# Nanobody design against Salmonella typhimurium superoxide dismutase [Cu-Zn] 1

The target is superoxide dismutase [Cu-Zn] 1 from Salmonella typhimurium: ENTLTVKMNDALSSGTGENIGEITVSETPYGLLFTPHLNGLTPGIHGFHVHTNPSCMPGMKDGKEVPALMAGGHLDPEKTGKHLGPYNDKGHLGDLPGLVVNADGTATYPLLAPRLKSLSELKGHSLMIHKGGDNYSDKPAPLGGGGARFACGVIEK

The starting nanobody, numbered sequentially rather than by an antibody scheme: EVQLVESGGGLVQAGGSLRLSCAASGFTVSSYEMDWYRQAPGKQRVVVASIYIFDTTYYSNSVKGRFTISRDNAKNTVYLQMNSLKPEDTAVYYCAALEFDYYSDTDYTYWGQGTQVTVSS

The two are predicted to dock like this:
Amino acid sequence: ENTLTVKMNDALSSGTGENIGEITVSETPYGLLFTPHLNGLTPGIHGFHVHTNPSCMPGMKDGKEVPALMAGGHLDPEKTGKHLGPYNDKGHLGDLPGLVVNADGTATYPLLAPRLKSLSELKGHSLMIHKGGDNYSDKPAPLGGGGARFACGVIEK
Amino acid sequence: EVQLVESGGGLVQAGGSLRLSCAASGFTVSSYEMDWYRQAPGKQRVVVASIYIFDTTYYSNSVKGRFTISRDNAKNTVYLQMNSLKPEDTAVYYCAALEFDYYSDTDYTYWGQGTQVTVSS
């Protein structure tokens, strides 16, 4: 049984915040299946991505402390440079289906990422939940409009 | 001023090995994503190996298992060990540094001058 469990914590400008639960990732014939068990989120759809670095620490950008900046950008090993959602092979490999958050603030609905085939592709990276949503486009706002980094978890090697 | 200087290219027979070096100045290699790209005659420049700031690595399918990217922080140098070389690996190899950026559309890539690798059959 080949699975990964990623602990997710609030991403704060001051560092790592409260634990909000975990996401279990498993391999299927159709891609990686992300099964969240999270709470404390605002209802709706949140941007959800694999980020390059296995760090959730804040950093400084343009004179501002940015939560989870050390995670880097969306995983893009082939250097596509484009945010095109989870079903388009011309964009970031790390772009996942949006995370669905129930009215009570929990996230329990599994997500299938068809472009990721093996758990090894995740190891040494991070998972990120953004404050806003994801329209799978760089328009009208960059990176699907997810904006601020809300929660982050390190995917250990 | 940021500079990347590649060395170690040359002519090698198929099945042989080369180690490319990329000496960096003006920044610390441990603080940046470092990439090796290659450009074969008439082809687009493509990434073949990456080492991220926490040492996670990526290899393209064409070189996985044969090439190894590494860095020596004391020498501020990145290496590409190329084993089991094939004629298809013939290309100009470029070292690149990707500036860490919160917004990917403003990322800046610093390029070296390139070093020629020729693999004879």

Nothing here is measured; all structures and effects on binding are computed predictions.

## D55→Q and Y102→W

The mutant with D55→Q and Y102→W ranks worse than the starting design. In the binder's CDR3, Y102 lies against target V66, L69 and R149; tryptophan meets N53 and M70 instead. The pose shifts, and binder D101 loses its salt bridge to target K61. The larger ring may fit poorly, though the change at the peripheral CDR2 position 55 could contribute.

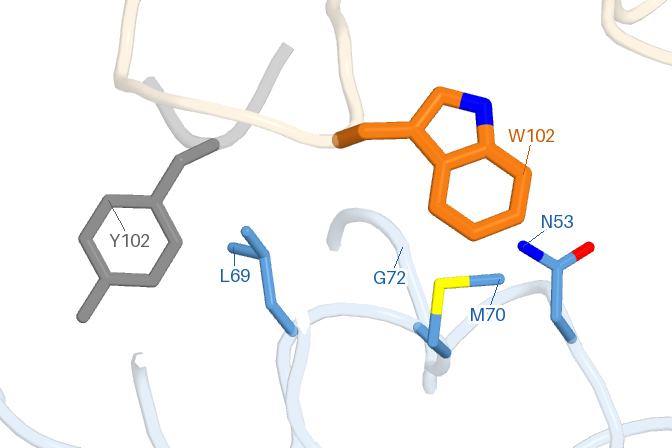
Y102→W near target N53, L69, M70 and G72, with the old binder laid onto the new pose, the old side chain gray, the new one orange and target residues blue. Only one of the repeated predictions is pictured each time, with dashes for its possible hydrogen bonds; the text goes by what most predictions agree on, which may be fewer bonds.

## F100→D, Y102→L and S104→L

Combining F100→D, Y102→L and S104→L weakens the modelled interaction, so the starting design stays. Binder L102 keeps target L69 but gives up V66, D100 loses the phenylalanine's contact with target G72, and L104 only grazes the surface. Removing two aromatic rings from CDR3 plausibly costs packing.

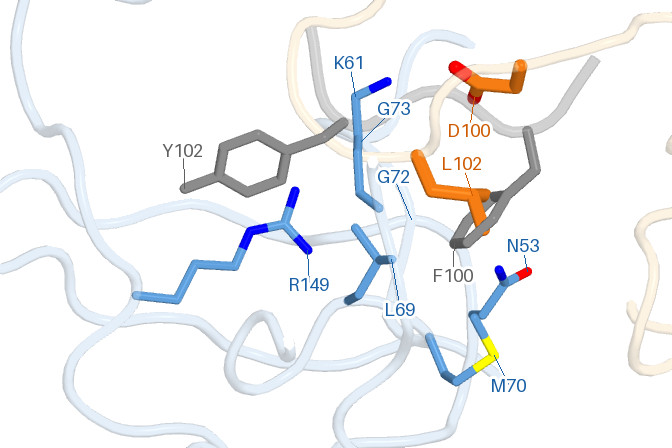
Y102→L and F100→D beside target L69, G72, G73 and R149.

## D55→G, L98→R and F100→Y

With D55→G, L98→R and F100→Y, the mutant ranks better and becomes the best design so far. In CDR3, R98 reaches target K79, where leucine makes no lasting contact, and Y100 covers target G73 as well as G72. Binder G55 has no stable partner. The added packing may help, but no single change can take the credit.

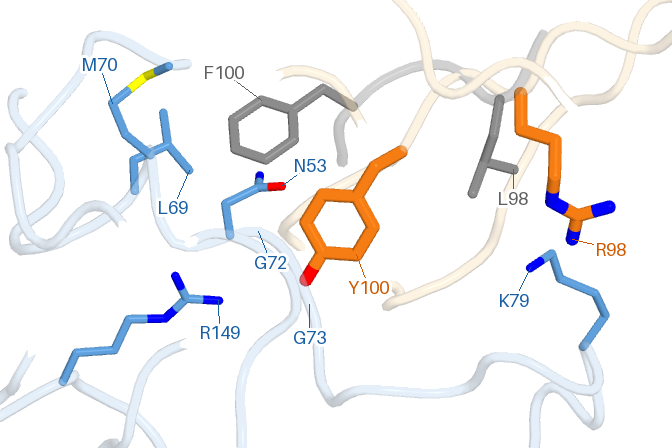
F100→Y and L98→R with target G72, G73 and K79.

## D107→Y and T109→D

The modelled interaction gets stronger with D107→Y and T109→D, and both are kept. Neither CDR3 position touches the target consistently, before or after, so the contacts do not explain the gain.

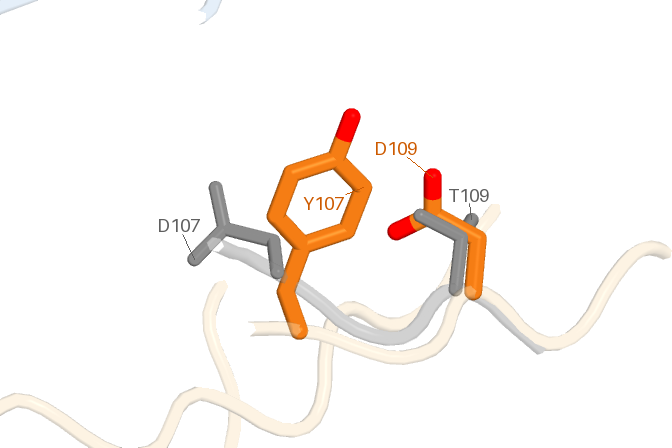
D107→Y and T109→D, with no target residue close enough to draw.

## S31→D and D105→G

Adding S31→D and D105→G gives a slightly better rank, and both carry forward. Binder position 31, in CDR1, stays off the interface, while glycine at CDR3 position 105 loses most of the aspartate's contact with target L143. No new contact accounts for the small improvement.

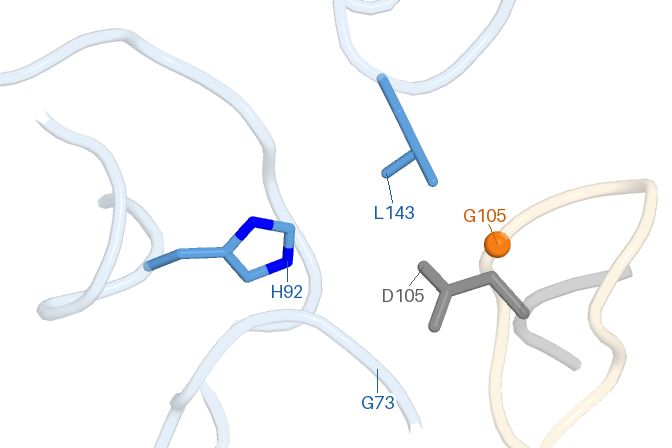
D105→G near target G73, H92 and L143.

## Y100→E

On its own, Y100→E ranks slightly better and joins the best design so far. Glutamate only brushes target G73, where the ring covers both G72 and G73. Binder Y102 now takes up target G72 and hydrogen-bonds to N53, letting go of V66. Binder T56 also settles against target H125, while binder S50 and R98 lose contacts with target K79. The rearrangement seems to just outweigh these losses.

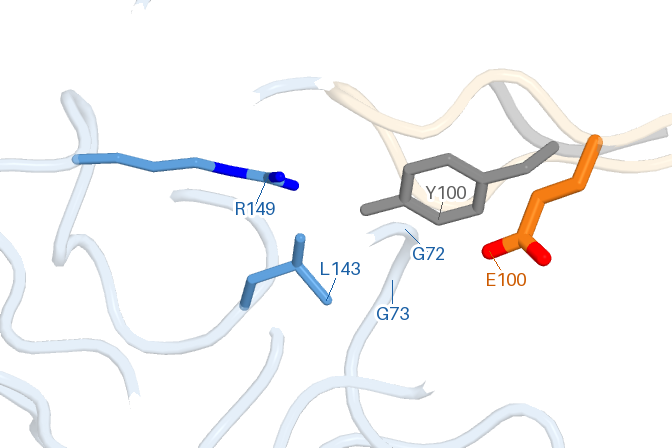
Y100→E beside target G72, G73, L143 and R149.

## D35→Q, F54→M and Y102→Q

The mutant carrying D35→Q, F54→M and Y102→Q ranks far worse and is dropped. It cannot be placed reliably on the target, so only the old contacts can be read. Binder D35 pairs with target K79, F54 covers target N53, P54, S55 and M70, and Y102 sits on target L69, M70 and G72. Losing a charge pair and two well-packed rings together probably removes too much of the interface.

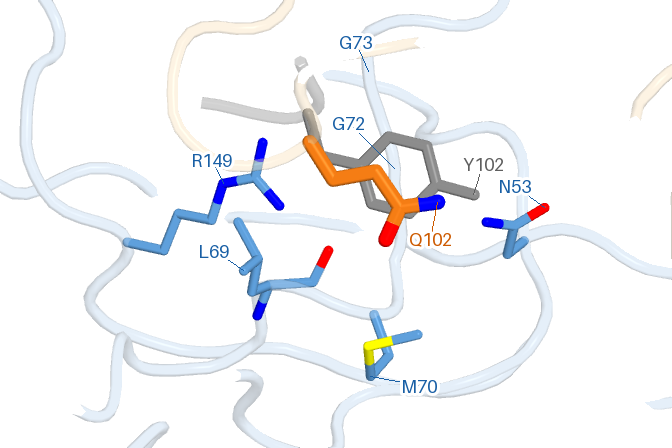
Y102→Q with target N53, L69, M70, G72 and R149.

## S50→D and Y58→R

Two CDR2 changes, S50→D and Y58→R, make the modelled interaction weaker and are not kept. Yet both form salt bridges: binder D50 with target K79, which serine hardly reaches, and binder R58 with target E78, replacing the tyrosine's hydrogen bond. Elsewhere, binder V47, T56 and D101 lose contacts with target E78, H125 and K61, respectively. Charged groups must shed water to pair, and the new pairs may not repay that cost and the lost contacts.

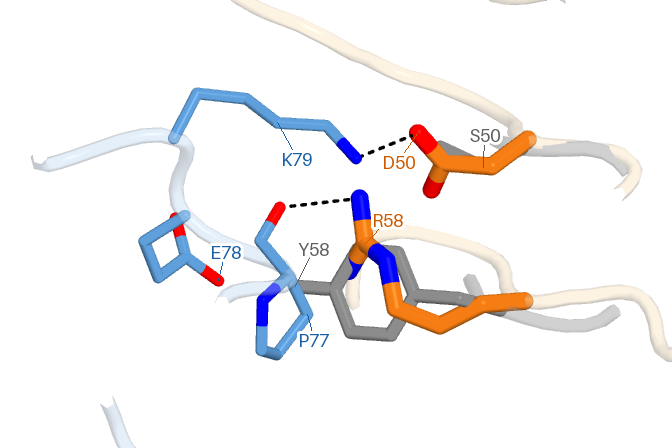
Y58→R and S50→D facing target P77, E78 and K79.

## E33→Q, D101→Y and Y103→W

Together, E33→Q, D101→Y and Y103→W rank worse than the best design so far. In CDR1, Q33 reduces a salt bridge with target K79 to a hydrogen bond, and in CDR3, Y101 leaves target K61 altogether. Binder W103 keeps target V66 but trades K61 for G147 and A148. Taking an acidic partner from each of two lysines is a likely cost.

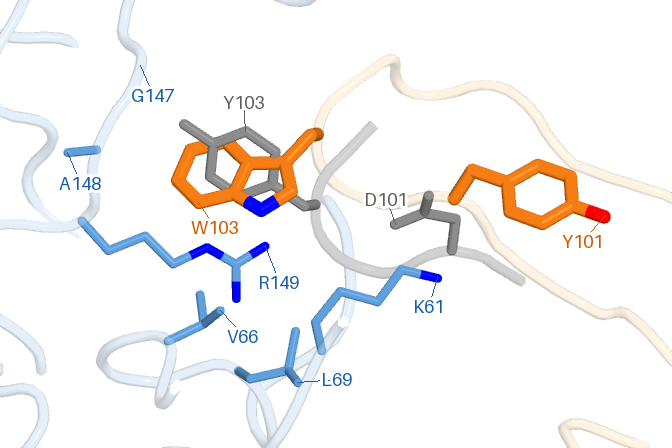
Y103→W and D101→Y near target K61, V66, G147 and A148.

## G55→D, E100→F and D109→T

Restoring three starting residues through G55→D, E100→F and D109→T leaves the rank about the same, and the mutant is not adopted. Binder F100 covers target G72 and G73, while binder Y102 loses G72 and its hydrogen bonds to target N53 and R149. Binder positions 55 and 109 still make little or no contact. This looks like an even trade, with the two rings competing for one patch.

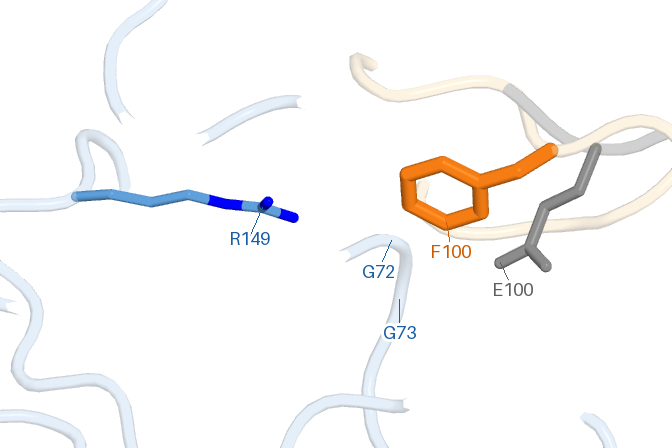
E100→F beside target G72, G73 and R149.

## T56→N, R98→S and Y103→E

The modelled interaction weakens with T56→N, R98→S and Y103→E, so all three are discarded. Binder N56 exchanges the threonine's packing on target G124 and H125 for extra hydrogen bonds, and S98 replaces a like charge near target K79 with a hydrogen bond. Binder E103, however, loses the ring's hold on target K61 and V66, and binder D101 no longer pairs with that lysine. The polar gains apparently fail to cover the losses.

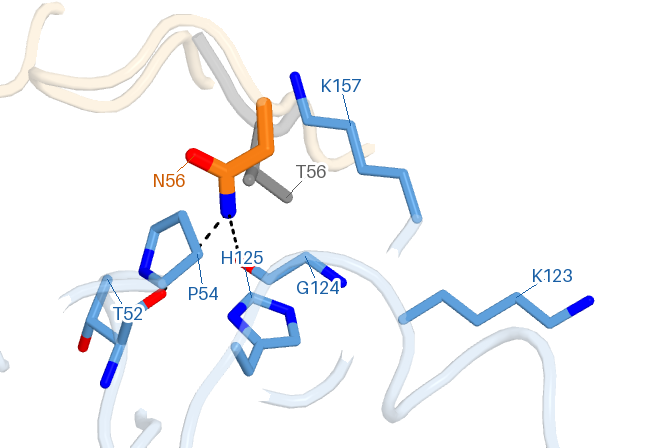
T56→N among target T52, G124 and H125.

## Y102→E and Y103→N

Replacing the adjacent tyrosines, with Y102→E and Y103→N, ranks far worse than the best design so far. Binder E102 still touches target L69 but abandons N53, M70, G72 and R149, and it takes over the salt bridge to target K61 from binder D101. Binder N103 loses target K61 and V66. Smaller polar side chains seem unable to cover this partly hydrophobic surface as the rings do.

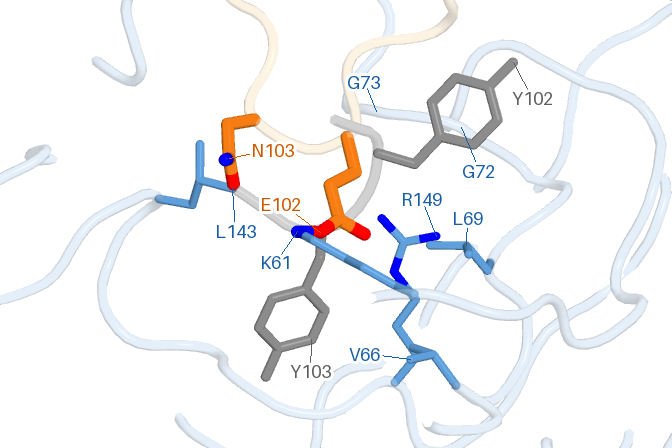
Y102→E and Y103→N with target K61, V66, L69 and G72.

## G55→D, E100→Y and S104→R

The mutant with G55→D, E100→Y and S104→R ranks about level with the best design so far, which stays. Binder Y100 lies over target G72 and G73 and hydrogen-bonds to R149, while binder D55 and R104 only skim the target. In exchange, binder Y102 loses its hydrogen bond to target N53, and D101 its salt bridge to target K61. That bridge therefore appears dispensable when other contacts compensate.

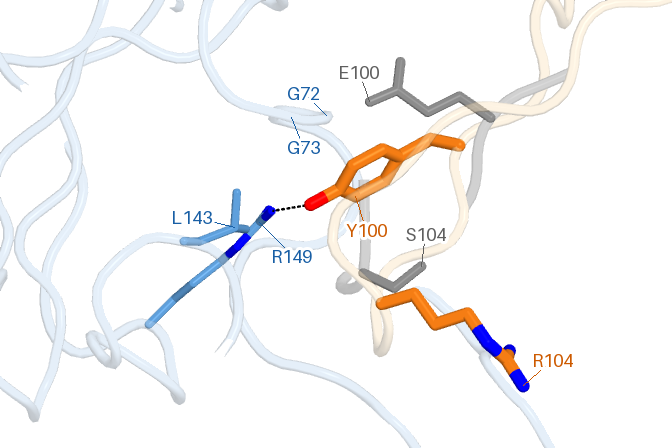
E100→Y and S104→R near target G72, G73, L143 and R149.

## D31→T, T56→R and E100→Y

A far weaker modelled interaction follows from D31→T, T56→R and E100→Y, and none is kept. Binder R56 still touches target H125 but hydrogen-bonds to the backbone of S120 and K123 instead of G124, and binder F54 slips off target M70. Binder T31 stays clear of the target, and Y100 again covers target G72 and G73, as it does in better-ranked mutants. The long, charged arginine is thus the main suspect, though it is not tested alone.

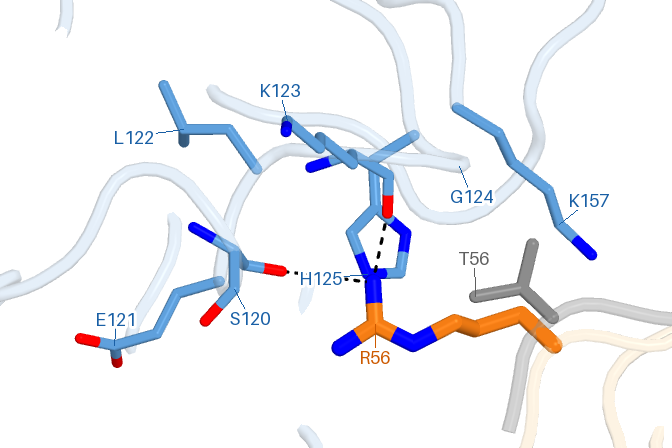
T56→R beside target S120, K123, G124 and H125.

## D101→Q and Y103→Q

With D101→Q and Y103→Q, the mutant ranks worse and is set aside. Binder Q101 loses the salt bridge to target K61, and Q103 leaves target K61 and V66 for glancing contacts around L143 and G147. Binder Y102 also loses target N53 and G72, which suggests that its neighbours help hold it in place.

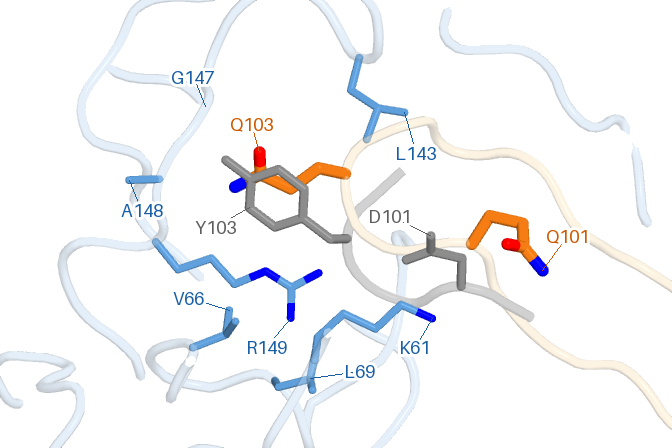
Y103→Q and D101→Q with target K61, V66, L143 and G147.

## The best design and what the target wants

The best design overall is the mutant obtained with Y100→E: EVQLVESGGGLVQAGGSLRLSCAASGFTVSDYEMDWYRQAPGKQRVVVASIYIFGTTYYSNSVKGRFTISRDNAKNTVYLQMNSLKPEDTAVYYCAAREEDYYSGTYYDYWGQGTQVTVSS

It carries S31→D, D55→G, L98→R, F100→E, D105→G, D107→Y and T109→D, ranks far better than the start and has a confidently predicted interface. Most of these positions make little direct contact, so the structures leave much of the gain unexplained.

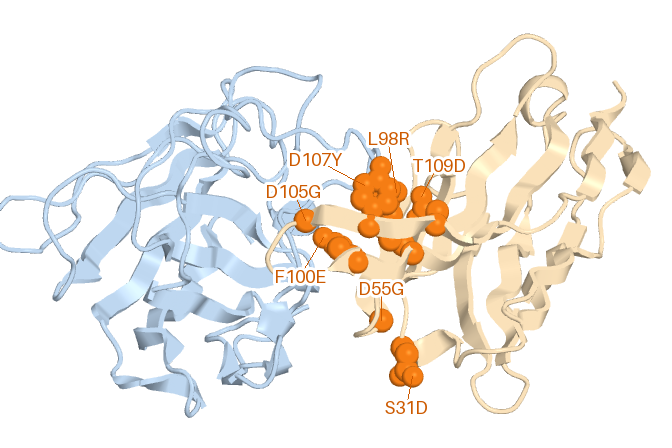
The final complex, with the target pale blue, the binder pale orange and the side chains that differ from the start as orange spheres.

The predictions favor aromatic rings at the heart of the interface. Binder F54 lies on target N53, P54, S55 and M70; Y102 covers target L69, M70 and G72 and hydrogen-bonds to N53 and R149; and Y103 rests on target K61 and V66. Alongside them, binder Y52 meets target T52 and H125, Y58 meets target P77 and E78, and the compact T56 fits against target G124 and H125.

They also favor acidic partners for the target's lysines: binder E33 and D35 for K79, which framework Y37 and V47 also touch, and, less strictly, binder D101 for K61. Binder position 100 is more permissive, with glutamate slightly ahead of tyrosine.

The changes to avoid, on these predictions, are replacing binder Y102 or Y103, even with tryptophan, putting arginine at 56, neutralizing the acids that face the lysines, and giving up packing for extra polar contacts. Each of these warnings is an inference from mutants carrying several changes.